The starting design is a 64-residue minibinder against a ChsH2 C-terminal OB-fold domain-containing protein from Chloroflexota. Its second strand pairs with a target strand, and its second helix lies across the neighbouring, largely nonpolar surface.

Target sequence: MINEYKNGLTKNRIIGALCPKCETKFLLPRPICNVCNNNNLEHIELSGKGVVIGFTQVAVVPTKMSKIGFSAENPYWTCIVALEEGINIPAVLNVTGIDSFKQPFIGMKVSAVFGRENRIYFEPI

Starting design: MAVFRIYDKDGEFLGQVIVPAKVSDELEEKVERIAREYLENNGSPEDVEEVFLEILMFIIQANQ

Modelled complex:
């Protein structure tokens, strides 16, 4: 199931699951619905569009992020996005290319970009 | 909106977490304590992002 999700990312797709019995949606493909125990879930492609409902500023930058220019003096952002499908997804929030004085804000409209390190990034729409 | 500023045991600033709803001072203190303990136990810069996202998800879920 996690491999299906990761394979989707390489194709610029966010693969989740839908339980057709109770209509619950999940971020990751999974074998069993943990709401109703149905074991026949469908894969669905998620839109990658949503709104920021929380965010972080990371000032202690891991090696892979420092290699692309982030530091304590230029920290990076992460967020939780509430997707249109009603699923919350964590990701890096990229505000580069917006006014250098602009910060993320709650309610910011964003879309997924599939970039470096096999990760989802969100950018302002 | 609430802002949690997170520091390690030596007082170094690790970053901040911003959420849409006000949380109680008690919840904020508990979250900050848990975050500090988690980071001290792992001690790696590679863990800071993951810990911050876990805190953020916890707070968002607790306020829904």
């Amino acid at each position: 199931m996690i491999n299906e999700y990761k394979n989707g990312l390489t194709k610029n797709r966010i693969i989740g699951a839908l339980c057709p019995k109770c209509e619950t949606k999940f971020l990751l493909p999974r074998p069993i619905c943990n709401v109703c125990n149905n074991n026949n879930l469908e894969h669905i492609e998620l839109s990658g569009k949503g709104v920021v409902i929380g965010f972080t500023q990371v000032a202690v930058v891991p090696t892979k992020m420092s290699k692309i220019g982030f530091s304590a003096e230029n920290p990076y952002w992460t967020c939780i996005v509430a997707l249109e499908e009603g699923i919350n997804i964590p990701a890096v929030l990229n505000v580069t290319g917006i006014d250098s004085f602009k910060q993320p804000f709650i309610g910011m409209k964003v879309s997924a970009v599939f970039g470096r390190e096999n990760r989802i990034y969100f950018e302002p729409i | 909106m609430a802002v949690f500023r997170i520091y390690d045991k030596d007082g170094e600033f690790l970053g901040q977490v911003i959420v849409p709803a006000k949380v109680s001072d008690e919840l904020e203190e508990k979250v900050e304590r848990i975050a500090r303990e988690y980071l001290e136990n792992n001690g790696s810069p590679e863990d800071v992002e993951e810990v911050f996202l876990e805190i953020l998800m916890f707070i968002i879920q607790a306020n829904q």

Binder residues Leu14, Gln16 and Ile18 form backbone hydrogen bonds along the target stretch from Phe55 to Val60. The helix makes contact from Pro45 to Ile60, and its Glu49 forms a salt bridge with target Arg119. All structures and outcomes here are computed predictions, so real binding may differ. Each mutant is built on the running best, initially the starting design.

## Mutant 1

Aspartate in place of Ile18 is predicted to be strongly deleterious. The isoleucine pairs with the backbone of target Phe55 and rests against that residue, whereas the mutant has no reliable placement. A charged carboxylate probably suits this aromatic neighbour poorly.

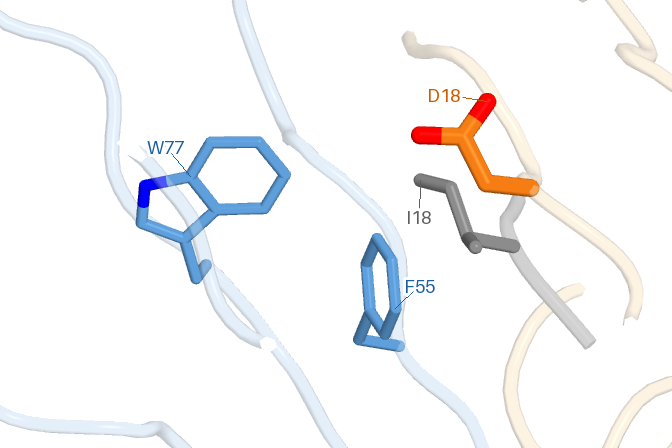
Aspartate (orange, new) in place of Ile18 (gray, old), with target Phe55 and Trp77 (blue). In every panel, a dashed line is a polar contact in that particular model; the text goes by what most predictions agree on, which may be fewer bonds.

## Mutant 2

With methionine in place of Leu14, the modelled interaction gets stronger, and this becomes the running best. Both residues form backbone hydrogen bonds with target Ala59 and Val60 and lean on the latter, so the contacts do not explain the gain.

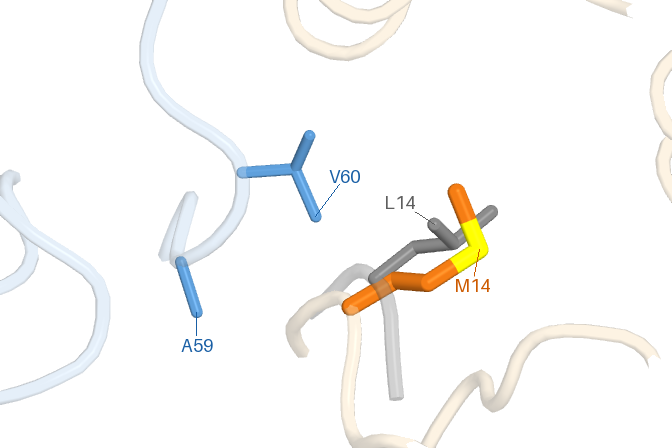
Methionine in place of Leu14, with target Ala59 and Val60.

## Mutant 3

This mutant, with glutamine in place of Phe13, leucine in place of Met14, isoleucine in place of Val19 and aspartate in place of Glu46, scores far below the running best. Gln13 only grazes target Ala59, where the phenylalanine packed. The shorter Asp46 loses hydrogen bonds to target Thr63 and most contact with target Pro62, while binder Phe52 leaves target Val58. Contacts at binder positions 14 and 19 are unchanged. Several losses may add up, including reversal of the earlier gain.

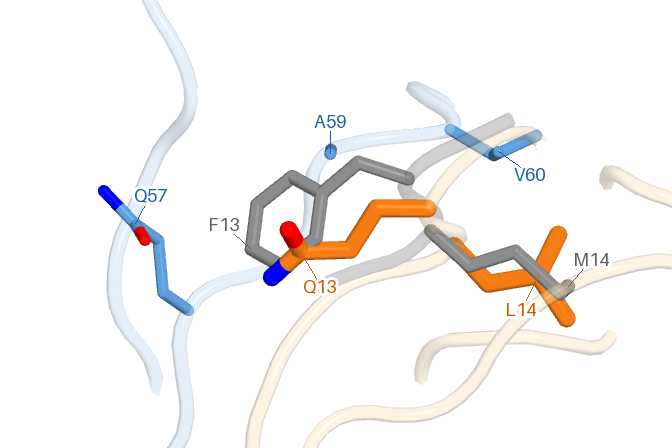
Leucine in place of Met14 and glutamine in place of Phe13, with target Gln57, Ala59 and Val60.

## Mutant 4

Methionine in place of Ile18, lysine in place of Glu46, tyrosine in place of Phe52 and valine in place of Leu53 together come out far behind in the prediction. The original residues touch target Phe55, Pro62, Val58 and Pro90, respectively, among others. The mutant cannot be positioned with confidence, and no single mutation can be blamed.

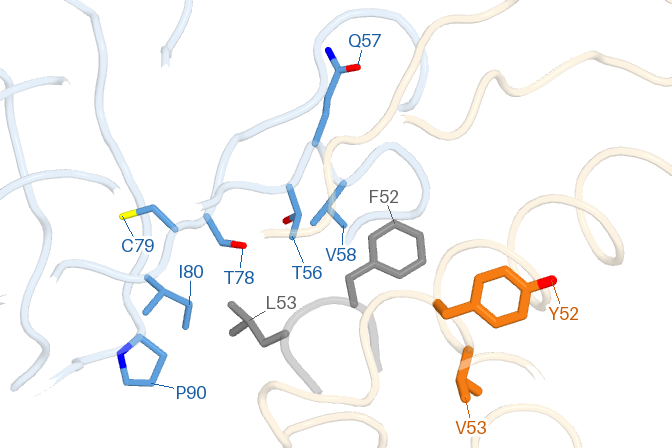
Valine in place of Leu53 and tyrosine in place of Phe52, overlaid on the earlier pose, with target Thr56, Val58, Thr78 and Pro90.

## Mutant 5

Leucine in place of Val48 is predicted to be neutral and is not kept. Either side chain meets target Val60, suggesting room for an extra carbon but little reward for it.

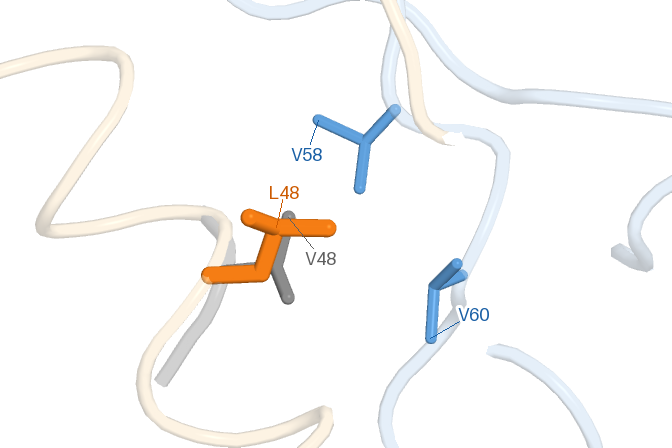
Leucine in place of Val48, with target Val58 and Val60.

## Mutant 6

With threonine in place of Ile18, the modelled interaction gets weaker. Backbone pairing and packing with target Phe55 survive, but binder Gln16 loses a hydrogen bond to target Gln57. Threonine shares isoleucine's strand-friendly branching, yet its hydroxyl probably makes a poorer partner for an aromatic ring.

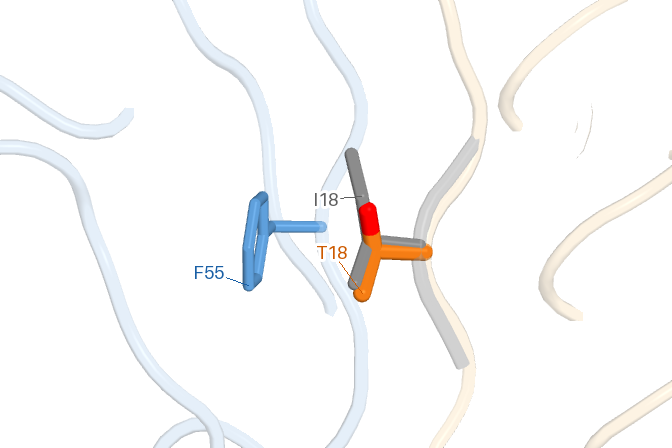
Threonine in place of Ile18, with target Phe55.

## Mutant 7

Glutamine in place of Ile18 scores far below the running best. The defined pairing with target Phe55 gives way to an uncertain binding arrangement. Glutamine is uncharged, so polarity or lost branching near the backbone may be enough to upset this position.

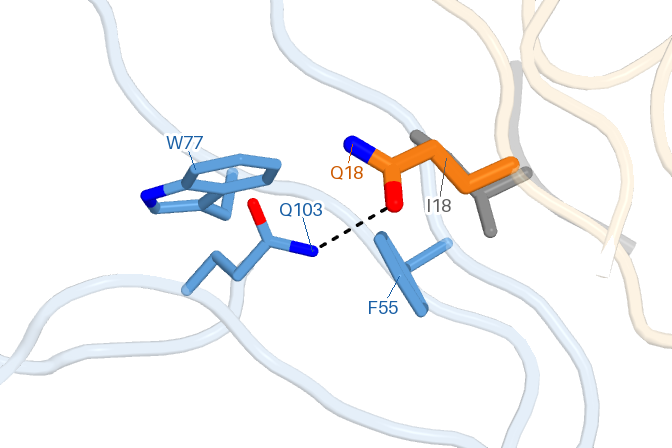
Glutamine in place of Ile18, with target Phe55, Trp77 and Gln103.

## Mutant 8

Combining arginine in place of Phe13, lysine in place of Gln16, methionine in place of Glu46 and arginine in place of Phe52 is predicted to be strongly deleterious. No dependable complex emerges. Burying a charge where binder Phe52 met target Thr56 and Val58 could be costly, though the four effects cannot be separated.

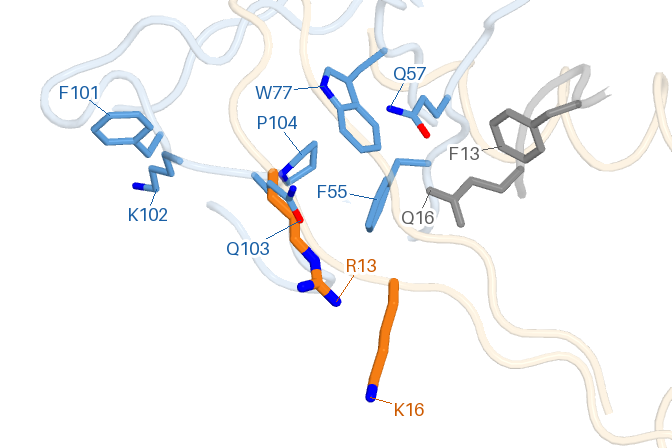
Lysine in place of Gln16 and arginine in place of Phe13, overlaid on the earlier pose, with target Phe55, Gln57 and Trp77.

## Mutant 9

Isoleucine in place of Val48 comes out behind in the prediction. Contact with target Val60 persists, leaving the loss unexplained. Since the equally large leucine is tolerated, shape seems a likelier cause than size.

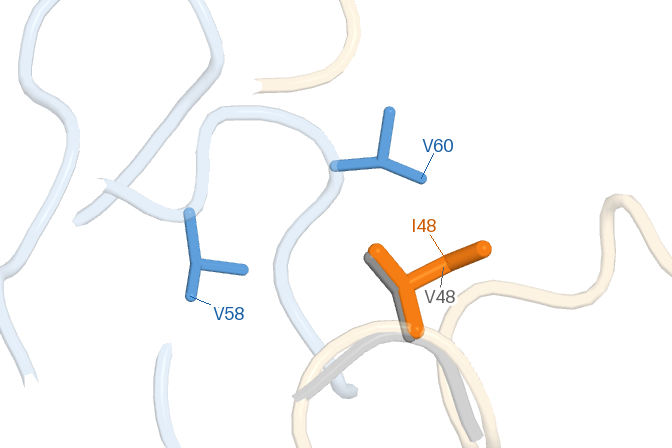
Isoleucine in place of Val48, with target Val58 and Val60.

## Mutant 10

Tyrosine in place of Ile60 weakens the modelled interaction. Isoleucine spans target Ile53 and Ile80, but tyrosine reaches only the first. A flat, bulky ring may fit less well between these aliphatic side chains.

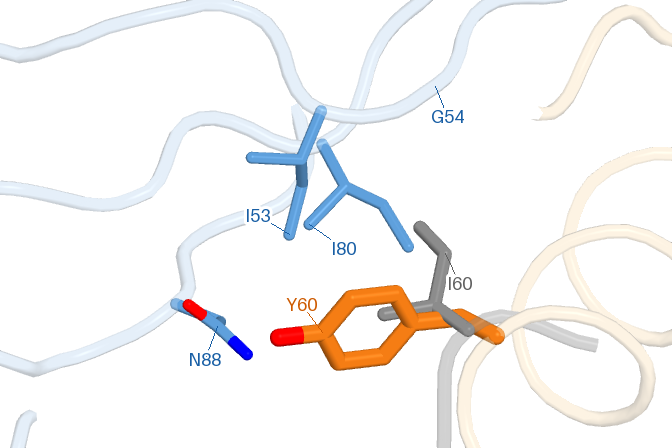
Tyrosine in place of Ile60, with target Ile53, Gly54, Ile80 and Asn88.

## Mutant 11

With methionine in place of Pro45, the mutant scores below the running best. Both residues touch target Val60, so the contacts offer no explanation. Proline's rigidity may help shape the start of the helix.

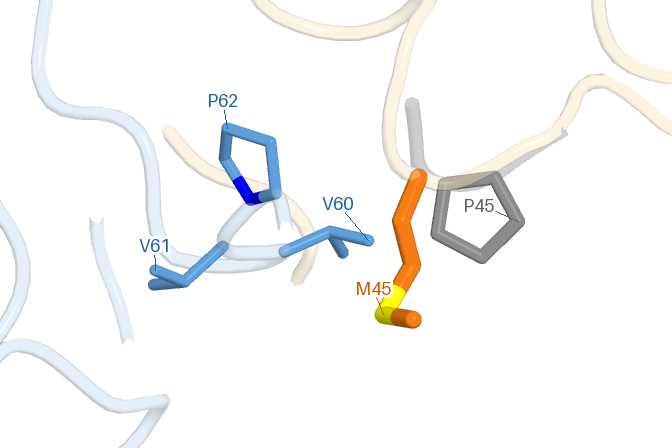
Methionine in place of Pro45, with target Val60, Val61 and Pro62.

## Mutant 12

Leucine in place of Phe52 is predicted to be beneficial and joins Met14 in the running best. Leucine keeps the contacts with target Thr56 and Val58, and binder Glu49 now also reaches that valine. The smaller side chain may let the helix settle more snugly.

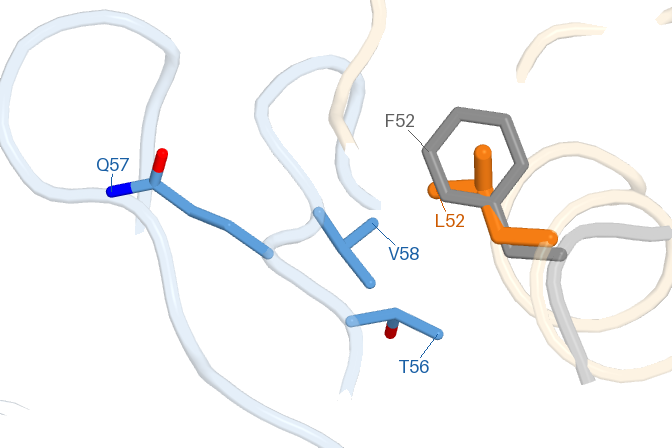
Leucine in place of Phe52, with target Thr56, Gln57 and Val58.

## Mutant 13

Valine in place of Ile18 comes out about level in the prediction, so the running best stands. Pairing and packing with target Phe55 remain, although binder Val17 loses contact with target Thr56. Valine resembles threonine in shape but lacks the hydroxyl, which suggests that nonpolar character matters here.

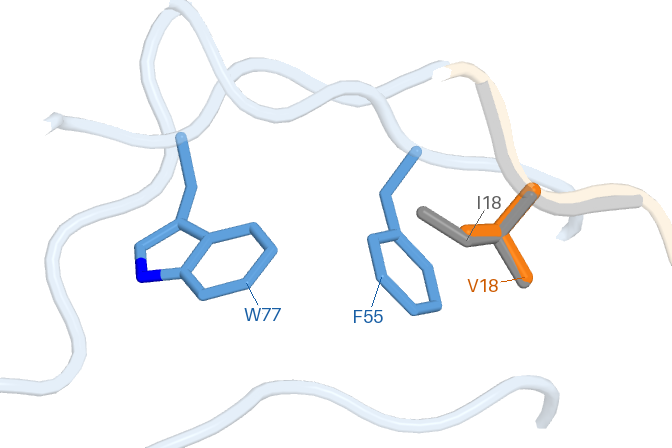
Valine in place of Ile18, with target Phe55 and Trp77.

## Mutant 14

Valine in place of Ile18, arginine in place of Glu28, leucine in place of Val48 and methionine in place of Leu53 together come out ahead in the prediction, and all four are carried forward. Val18 stays on target Phe55, and position 28 has no stable target contact before or after. Leu48 touches target Val58 as well as Val60, while Met53 trades target Thr78 for Ile80 and keeps target Pro90. Better nonpolar packing is plausible, but the source is unresolved: Val18 and Leu48 were each neutral earlier, and the other two are untested alone.

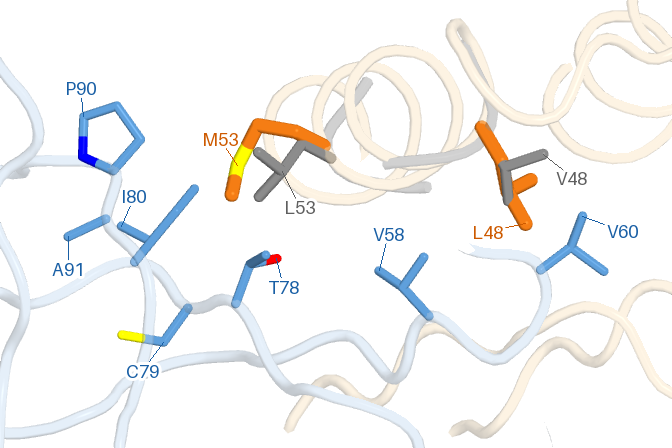
Methionine in place of Leu53 and leucine in place of Val48, with target Val58, Val60, Thr78, Ile80 and Pro90.

## Mutant 15

With alanine in place of Leu48, the modelled interaction gets weaker. Alanine retains target Val60 but loses target Val58, probably because a lone methyl group cannot cover this patch.

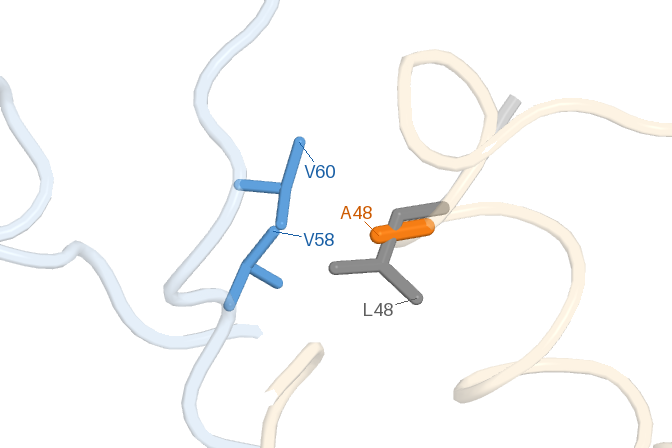
Alanine in place of Leu48, with target Val58 and Val60.

## Mutant 16

Leucine in place of Met57 scores about the same as the running best and is not adopted. It keeps target Ile80 and gives up target Pro90, a contact that appears dispensable at this position.

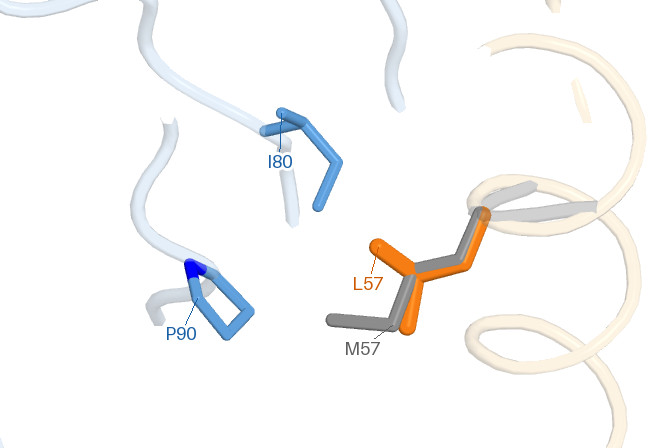
Leucine in place of Met57, with target Ile80 and Pro90.

## Mutant 17

Glutamine in place of Met14 is predicted to be neutral, and methionine stays. The backbone bonds to target Ala59 and Val60 persist, as does packing on the valine. Unlike leucine, both side chains are long and flexible, which may count for more here than polarity.

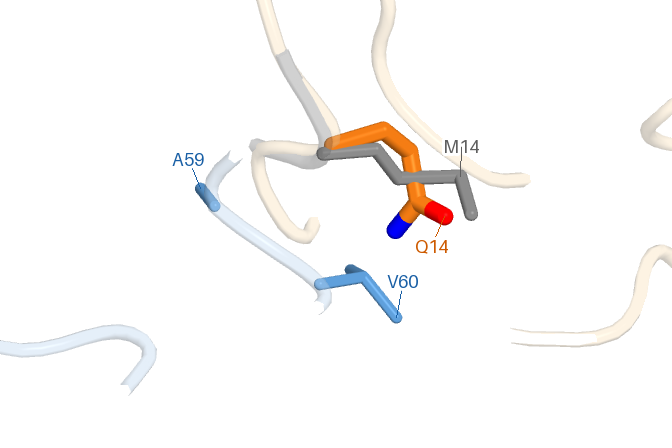
Glutamine in place of Met14, with target Ala59 and Val60.

## Mutant 18

Glycine in place of Ala21 leaves the modelled interaction essentially unchanged and is not kept. Neither residue in this binder loop touches the target consistently.

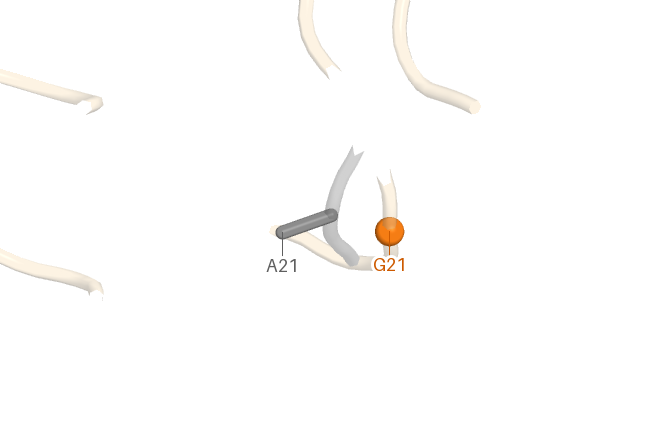
Glycine in place of Ala21, with no target residue near enough to show.

## Mutant 19

Asparagine in place of Leu56 is predicted to be deleterious. Leucine nestles among target Gly54, Phe55, Thr56, Cys79 and Ile80. Asparagine loses target Phe55 and Cys79, and binder Glu49 loses its salt bridge to target Arg119. A polar amide probably fills this mostly nonpolar site poorly.

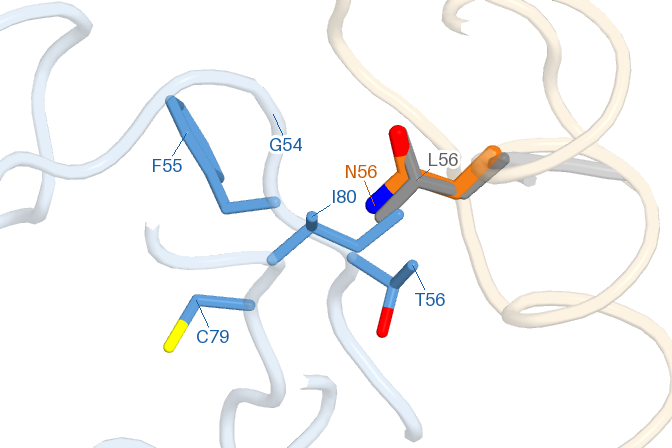
Asparagine in place of Leu56, with target Gly54, Phe55, Thr56, Cys79 and Ile80.

## The resulting design

The overall best is mutant 14, which scores far above the start and has a confidently predicted interface. Its mutated residues are Met14, Val18, Arg28, Leu48, Leu52 and Met53.

Final sequence: MAVFRIYDKDGEFMGQVVVPAKVSDELREKVERIAREYLENNGSPEDLEEVLMEILMFIIQANQ

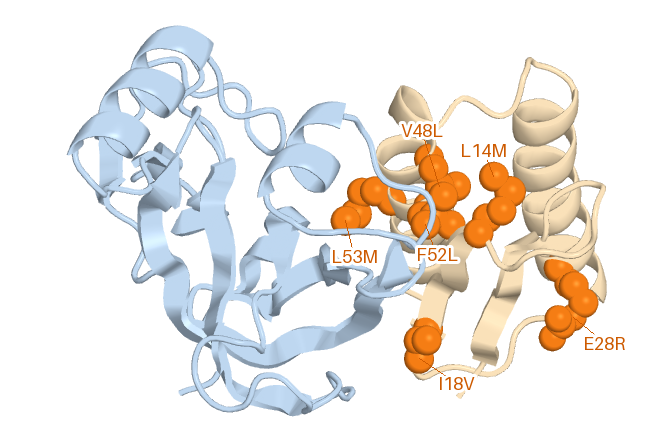
The final complex, with the target pale blue, the binder pale orange and side chains differing from the start as orange spheres.

The predictions favor a binder strand that pairs with the target's Phe55 to Val60 stretch through positions 14, 16 and 18. Position 18 does best with isoleucine or valine, both nonpolar and branched near the backbone, while position 14 accepts methionine or glutamine.

On the helix, they favor an aliphatic face: proline at 45, leucine or valine at 48, leucine at 52 and 56, methionine or leucine at 57, and isoleucine at 60. The best design also has Met53 against target Ile80 and Pro90. It retains Phe13 and the polar links from Glu46 to target Thr63 and from Glu49 to target Tyr76 and Arg119, though none of these four positions is tested alone.

The predictions argue against polar side chains at binder positions 18 and 56, methionine at 45, alanine or isoleucine at 48, and the aromatic rings seen at 52 and 60.